Student: The target is the UPF0102 protein A2763_04520 from the Parcubacteria group, possibly just one domain of it, and the binder is a nanobody.

Target sequence: MRKNVGKGGEDIACQFLERKGYKIVERNYRQKWGEIDIIAEKEGTVRFVEVKTVSRENPSYRPEELIHTTKLRKVARTAALYMEGKQDNREFQIDAVTVVMNEVTRIARCKLFEQVLEDNL

Starting nanobody: QVQLVETGGGLVQPGGSLRLSCTASGFTISNKWMTWYRQAPGKQRELVAVITPNGNDTNYTDSVRGRFTISRDNTKNMVYLQMNSLKPEDTAVYYCNVLGKRSWGQGTQVTVSS

In silico complex, binder last:
Amino acid sequence: MRKNVGKGGEDIACQFLERKGYKIVERNYRQKWGEIDIIAEKEGTVRFVEVKTVSRENPSYRPEELIHTTKLRKVARTAALYMEGKQDNREFQIDAVTVVMNEVTRIARCKLFEQVLEDNL
Amino acid sequence: QVQLVETGGGLVQPGGSLRLSCTASGFTISNKWMTWYRQAPGKQRELVAVITPNGNDTNYTDSVRGRFTISRDNTKNMVYLQMNSLKPEDTAVYYCNVLGKRSWGQGTQVTVSS
Repeated sequence: MRKNVGKGGEDIACQFLERKGYKIVERNYRQKWGEIDIIAEKEGTVRFVEVKTVSRENPSYRPEELIHTTKLRKVARTAALYMEGKQDNREFQIDAVTVVMNEVTRIARCKLFEQVLEDNL
Repeated sequence: QVQLVETGGGLVQPGGSLRLSCTASGFTISNKWMTWYRQAPGKQRELVAVITPNGNDTNYTDSVRGRFTISRDNTKNMVYLQMNSLKPEDTAVYYCNVLGKRSWGQGTQVTVSS
């Protein structure tokens, strides 16, 4: 999947997620208590998706290690408050997408990690 | 067979305290983010508190911050809600759950009345 505009990583993540059966609801949700990169739906559940874009794959780390524990705490809180504020009774989970971009070729590789708050991914 | 059972509710006067317990069976909570919600009569269920799997980080809705404390004991597969300085507006059925799940137990009734 290729993307050549300034929103590169997140746009690529959205297109990747759509091919994985996600329906994008909202992007760049920001409140004083936290931020969510992508809010989507899949199979009757709400998916709060964090996107990490890097210009080079780092084989020393598992992909979930790229999303810092402190950020996951804020995302979890923000997700719960989003669902309460919308009075949405659907189940939800936090997912992640890593986007490794080659800026020269404009080729990107995406990986999806579902339920990143579960220790046994 | 998967269950969360809430206990410890009761009738208490304003300014009083209660400690709620949540016992999980059929699964282990040690890697789960756990929550307490409450639902007052005629109102929507609302989030009260959240705790991380290791117990080190918590968050609360504004109306209970400083009065309620969520905690957990992973060796007993239990979650707790210590409620201090109770007010009539805290009257509700209280439920625990895994973050993101919407399967609710029976809950435990807390009534704050003079």

How does the starting design sit?

Tutor: Every structure and binding outcome here comes from prediction, with nothing measured. Numbering runs sequentially along each chain, not by an antibody scheme.

The nanobody's CDR3 meets a target strand and the loop before it: L99 and G100 engage target F92, K101 pairs with target E91, and R102 lies along the loop. In CDR1, W33 rests against target R73, A76 and L117, while K32 pairs with target E118. CDR2 faces the target's helical R73 and R77, and the framework reaches target E84 and Q87.

Student: What does R102Y do in CDR3?

Tutor: It ranks worse than the parent sequence, meaning the best design so far. Tyrosine still lies against target N89, R90 and E91 and adds F92, but arginine's hydrogen bonds to the backbone of target D88 and R90 disappear. A new bond from binder R45 to target N89 apparently doesn't compensate.

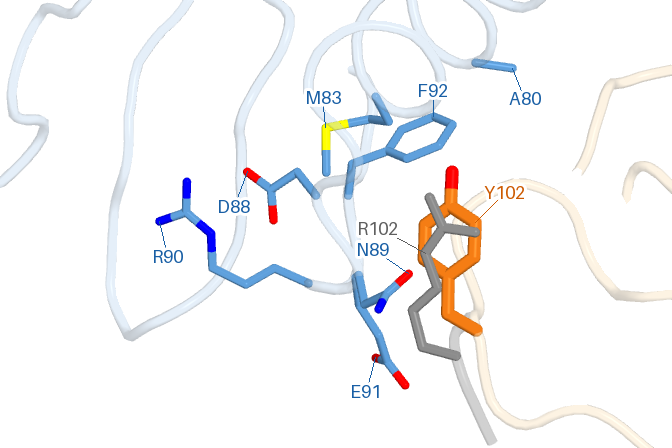
R102Y beside target D88 through F92, with the old side chain gray, the new one orange and target residues blue. Throughout, dashed lines are the polar contacts of just the one model drawn; the discussion ignores those that don't recur across predictions.

Student: And G100L, in the same loop?

Tutor: That variant is far less likely to bind, by the model. Glycine makes a backbone-to-backbone hydrogen bond with target F92, whereas with leucine the nanobody has no reliable placement. A branched side chain may obstruct that close approach to the strand.

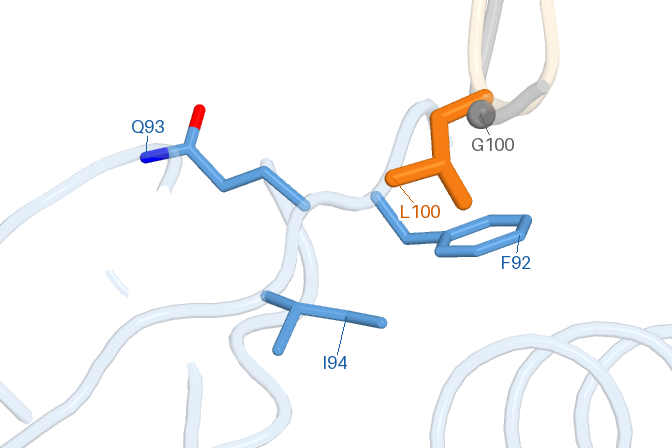
G100L overlaid on the parent's pose, near target F92, Q93 and I94.

Student: What about G100S?

Tutor: It underperforms in silico. Serine keeps the backbone bond and nestles against target F92. Binder R102, however, loses its bonds to the backbone of target D88 and R90 while gaining a salt bridge to E84. Even a small side chain here seems to shift its neighbors.

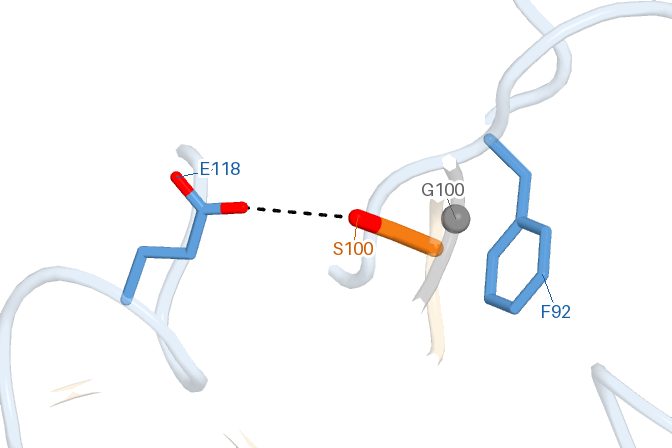
G100S with target F92 and E118.

Student: Next door, how does L99R fare?

Tutor: It ranks far worse. Leucine presses against the ring of target F92, and with arginine no dependable complex emerges. The likely problem is a long, charged side chain in a spot suited to a hydrophobic one.

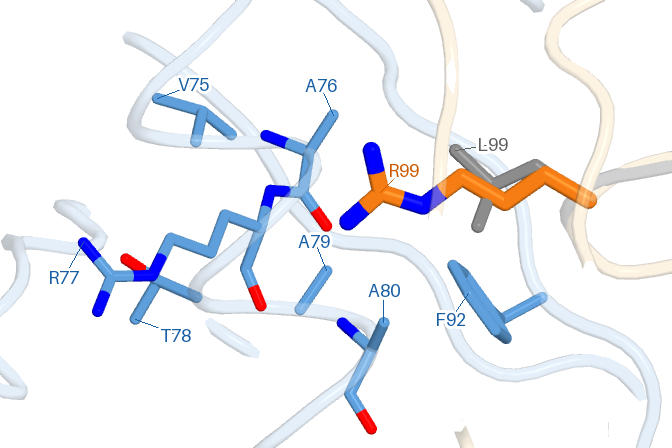
L99R superimposed on the parent's pose, near target A76, A80 and F92.

Student: What happens with K32Q in CDR1?

Tutor: The ranking is about the same. Lysine's salt bridge to target E118 goes, and glutamine finds no lasting partner, which suggests that this charge pair contributes little. The parent sequence keeps lysine.

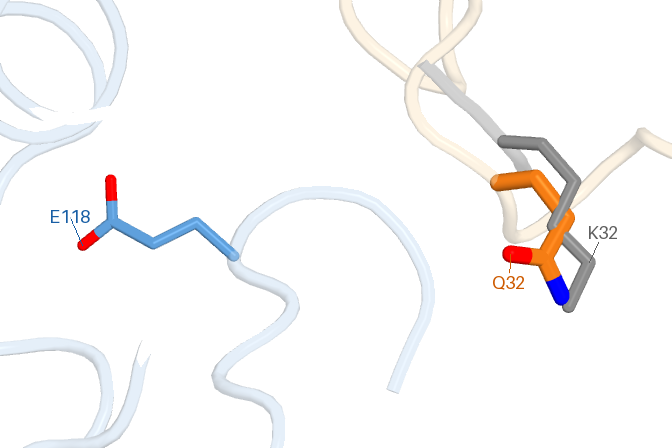
K32Q next to target E118.

Student: And its neighbor, with W33E?

Tutor: By the score, it is far inferior. Tryptophan spreads across target R73, A76 and L117, while the glutamate variant cannot be placed with confidence. An acid might seem a match for R73, but it probably cannot replace that broad, largely nonpolar surface.

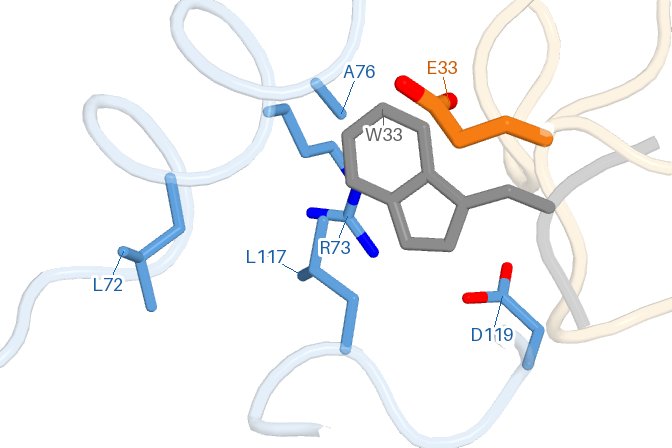
W33E among target L72, R73, A76 and L117.

Student: How does the round with N31K go?

Tutor: It comes out roughly level and isn't kept. This CDR1 asparagine only grazes target L117 and E118. Lysine does likewise and also brushes N120, without forming a salt bridge to the nearby acid.

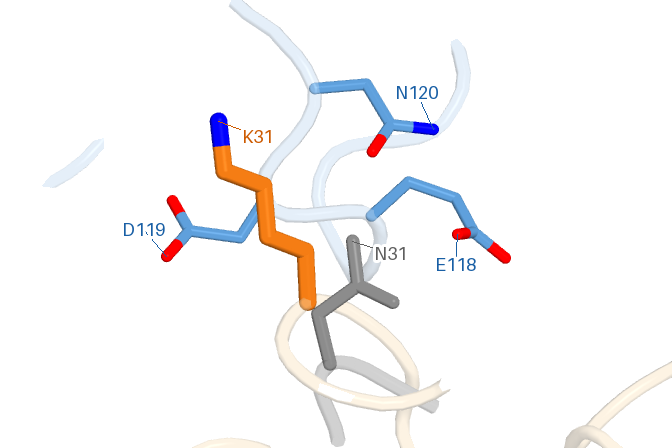
N31K near target E118, D119 and N120.

Student: In CDR2, what does T52Y do?

Tutor: The model finds it about as likely to bind. Threonine has no steady partner, while tyrosine leans on target R73 and hydrogen-bonds to it. Meanwhile binder R102 stops resting on target R90. An added contact need not bring a net gain, and threonine stays.

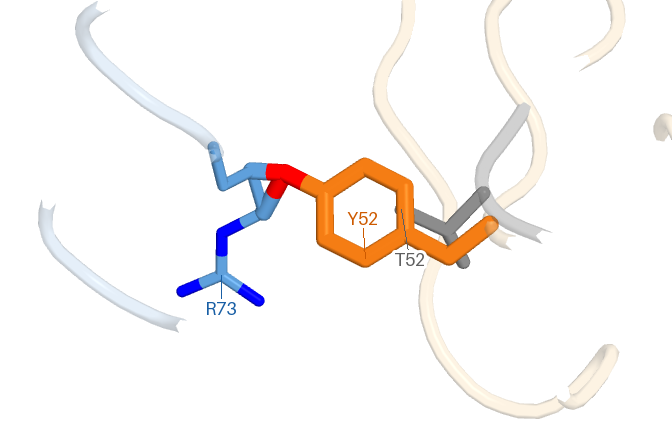
T52Y beside target R73.

Student: What about N31I, back in CDR1?

Tutor: It ranks about even, so it is set aside. Isoleucine skims target L117 and E118 just as asparagine does. With polar, charged and hydrophobic residues performing alike, this position looks peripheral.

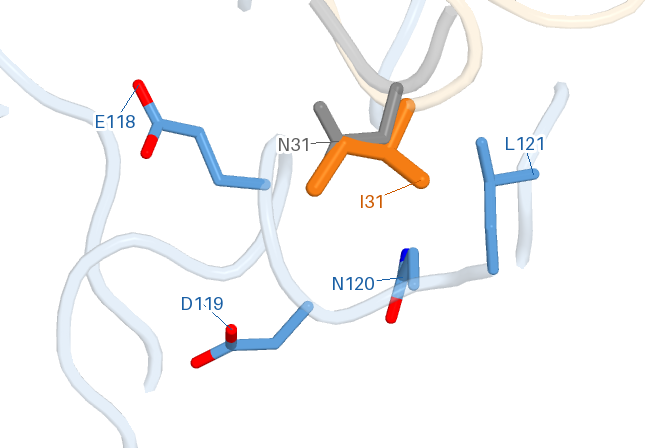
N31I near target E118, D119, N120 and L121.

Student: And P53V in CDR2?

Tutor: It ranks better and becomes the parent sequence. Proline has no consistent target contact, and valine only lightly meets target L117. Elsewhere, framework Y37 settles against target E84, and the like-charge pairing of binder E46 with E84 disappears, though binder R102 loses its bond to the backbone of target R90. Replacing the rigid proline may let the nanobody seat differently, since valine's own contact seems too faint to explain the gain.

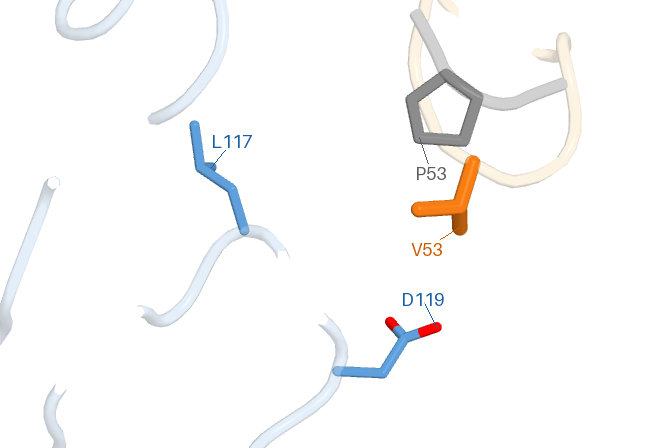
P53V with target L117 and D119.

Student: On that parent, how does D57S do?

Tutor: There is little change in rank. In CDR2, aspartate's salt bridge to target R73 becomes a hydrogen bond from serine, so a neutral polar partner seems sufficient. The edit isn't carried forward.

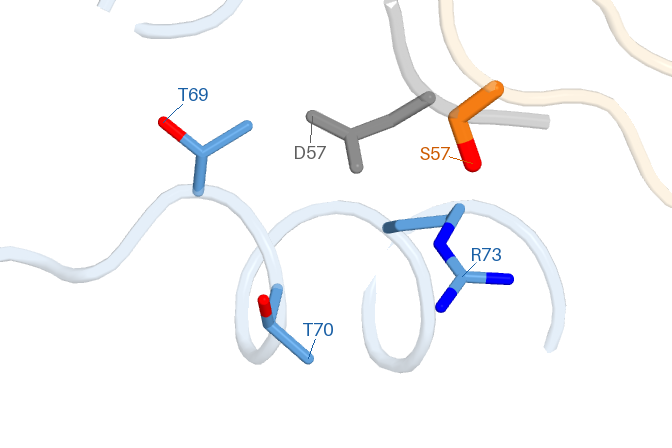
D57S near target T69, T70 and R73.

Student: What comes of W33D?

Tutor: It underperforms badly in silico. In this parent, tryptophan covers target L72, R73, A76 and L117 and hydrogen-bonds to the L117 backbone. Aspartate yields no trustworthy arrangement of the chains, presumably because it is too short and polar to fill that space.

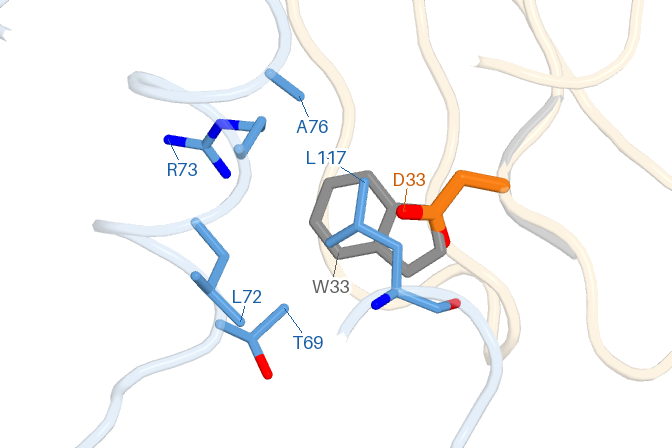
W33D overlaid on the parent's pose, among target L72, R73, A76 and L117.

Student: How about K101R in CDR3?

Tutor: That edit is superior by the score and joins P53V in the parent sequence. Lysine lies against target E91 and forms a salt bridge with it, whereas arginine hardly reaches it. Binder R102, though, gains contact with target F92. The benefit may come from how the loop settles more than from anything the new arginine touches.

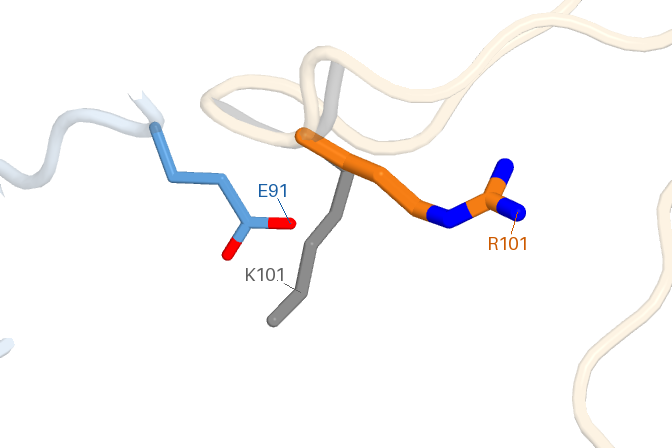
K101R beside target E91.

Student: What does W33V give?

Tutor: A far worse ranking. Of tryptophan's contacts with target L72, R73, A76 and L117, valine retains only L117, without the backbone hydrogen bond. Binder L99 also loses touch with L117. Being hydrophobic is apparently not enough here.

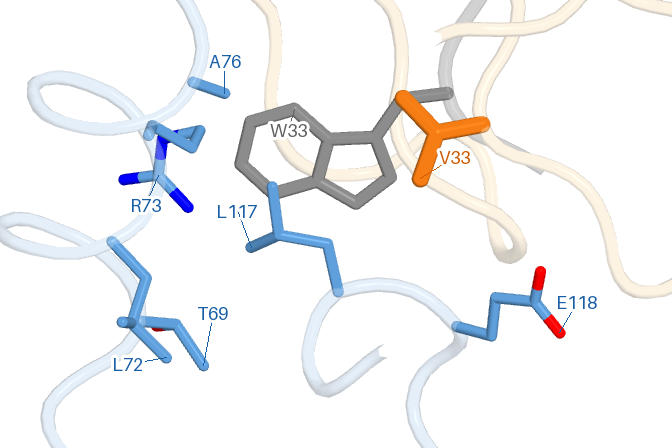
W33V with target L72, R73, A76, L117 and E118.

Student: And the round with N59T, in CDR2?

Tutor: It outperforms the parent sequence in silico and is kept. Asparagine only brushes target R73 and R77, while threonine sits against R77. Binder T52 and D57 also close in on R73, with D57 forming a salt bridge. Threonine's methyl group may suit the aliphatic stem of R77, helping CDR2 lie along the helix.

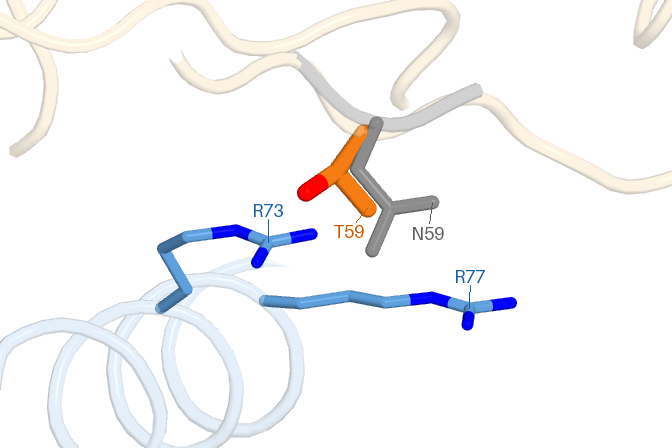
N59T near target R73 and R77.

Student: What does R101K do in this setting?

Tutor: By the model, it makes binding less likely, so arginine stays. Lysine regains its salt bridge with target E91, but binder T58 loses a backbone hydrogen bond to target R73, L99 leaves target L117, and R102 leaves target F92. Both directions of this swap suggest that the surrounding fit matters more than that bridge.

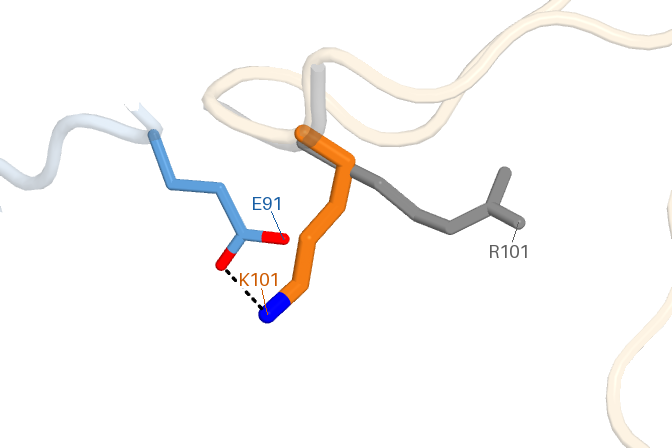
R101K beside target E91.

Student: How does W33L compare?

Tutor: It is far inferior by the score. Leucine holds on to target L117 but gives up L72, R73 and A76. Binder L99 and R102 also lose contact with target L117 and F92, respectively. Tryptophan's wide ring probably spans helix and loop in a way these smaller side chains cannot.

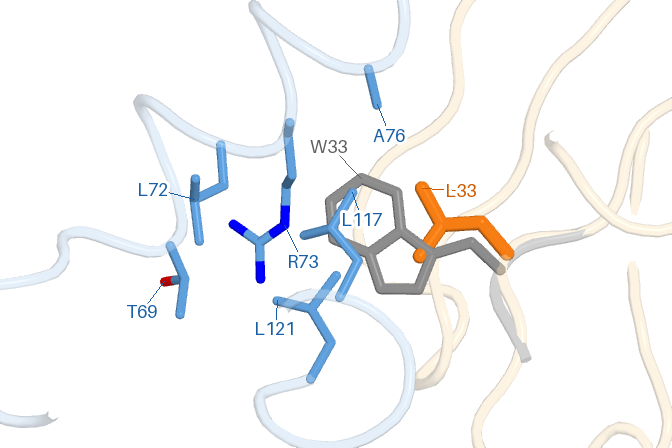
W33L among target L72, R73, A76, L117 and L121.

Student: What about T58P in CDR2?

Tutor: It performs about the same in silico and isn't adopted. Threonine's backbone hydrogen bond to target R73 goes, and proline makes no stable contact. In the framework, Q44 shifts its hydrogen bond from the backbone of target E84 to Q87, and L47 meets target L81, perhaps offsetting the loss.

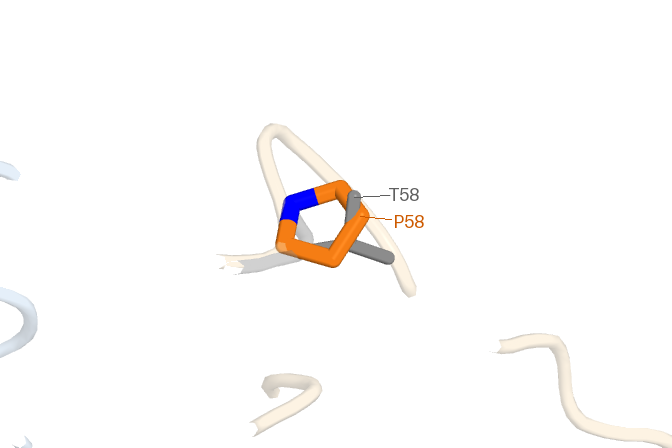
T58P, with no target residue close enough to be drawn.

Student: And G100R in CDR3?

Tutor: It ranks worse. Arginine keeps glycine's backbone bond to target F92, adds further contact there, and forms a salt bridge with target E91. Yet binder K32 parts from target E118, and T58 loses its bond to target R73. Similar losses are tolerated in other rounds, so the contacts don't fully explain this. The loop may prefer a backbone shape that glycine adopts most easily.

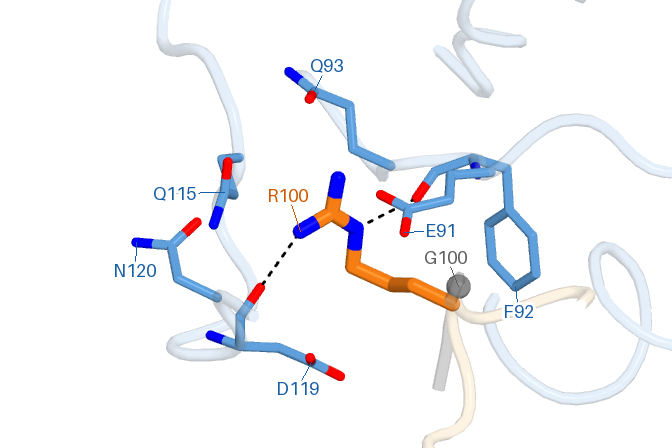
G100R near target E91, F92 and Q93.

Student: Which design is best overall?

Tutor: The one carrying P53V, N59T and K101R. It ranks far better than the start, and its interface is predicted with confidence.

Final nanobody: QVQLVETGGGLVQPGGSLRLSCTASGFTISNKWMTWYRQAPGKQRELVAVITVNGNDTTYTDSVRGRFTISRDNTKNMVYLQMNSLKPEDTAVYYCNVLGRRSWGQGTQVTVSS

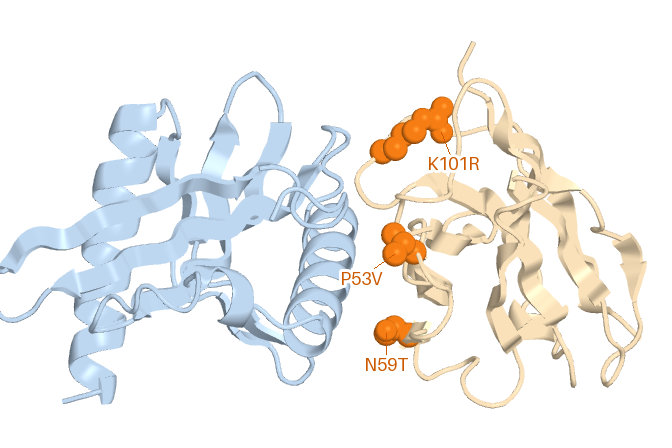
The whole final complex, with the target pale blue, the binder pale orange and the side chains changed by P53V, N59T and K101R as orange spheres.

Student: So what does this target want from a binder?

Tutor: The predictions favor an interface built on three binder positions: tryptophan at 33 across target L72, R73, A76 and L117; hydrophobic leucine at 99 against target A76, F92 and L117; and glycine at 100, its backbone bonded to F92.

Around that core, they favor arginine at 102 to hydrogen-bond with the target's loop, arginine over lysine at 101, valine over proline at 53, and threonine at 59 against target R77. Binder positions 31, 32, 52, 57 and 58 tolerate the substitutions tried, without gaining from them.

They argue against smaller or acidic residues at 33, arginine at 99, tyrosine at 102, and adding a side chain at 100. A salt bridge gained or lost is a poor guide to predicted binding here, and preserving the close fit against the target's helix and strand appears to count for more.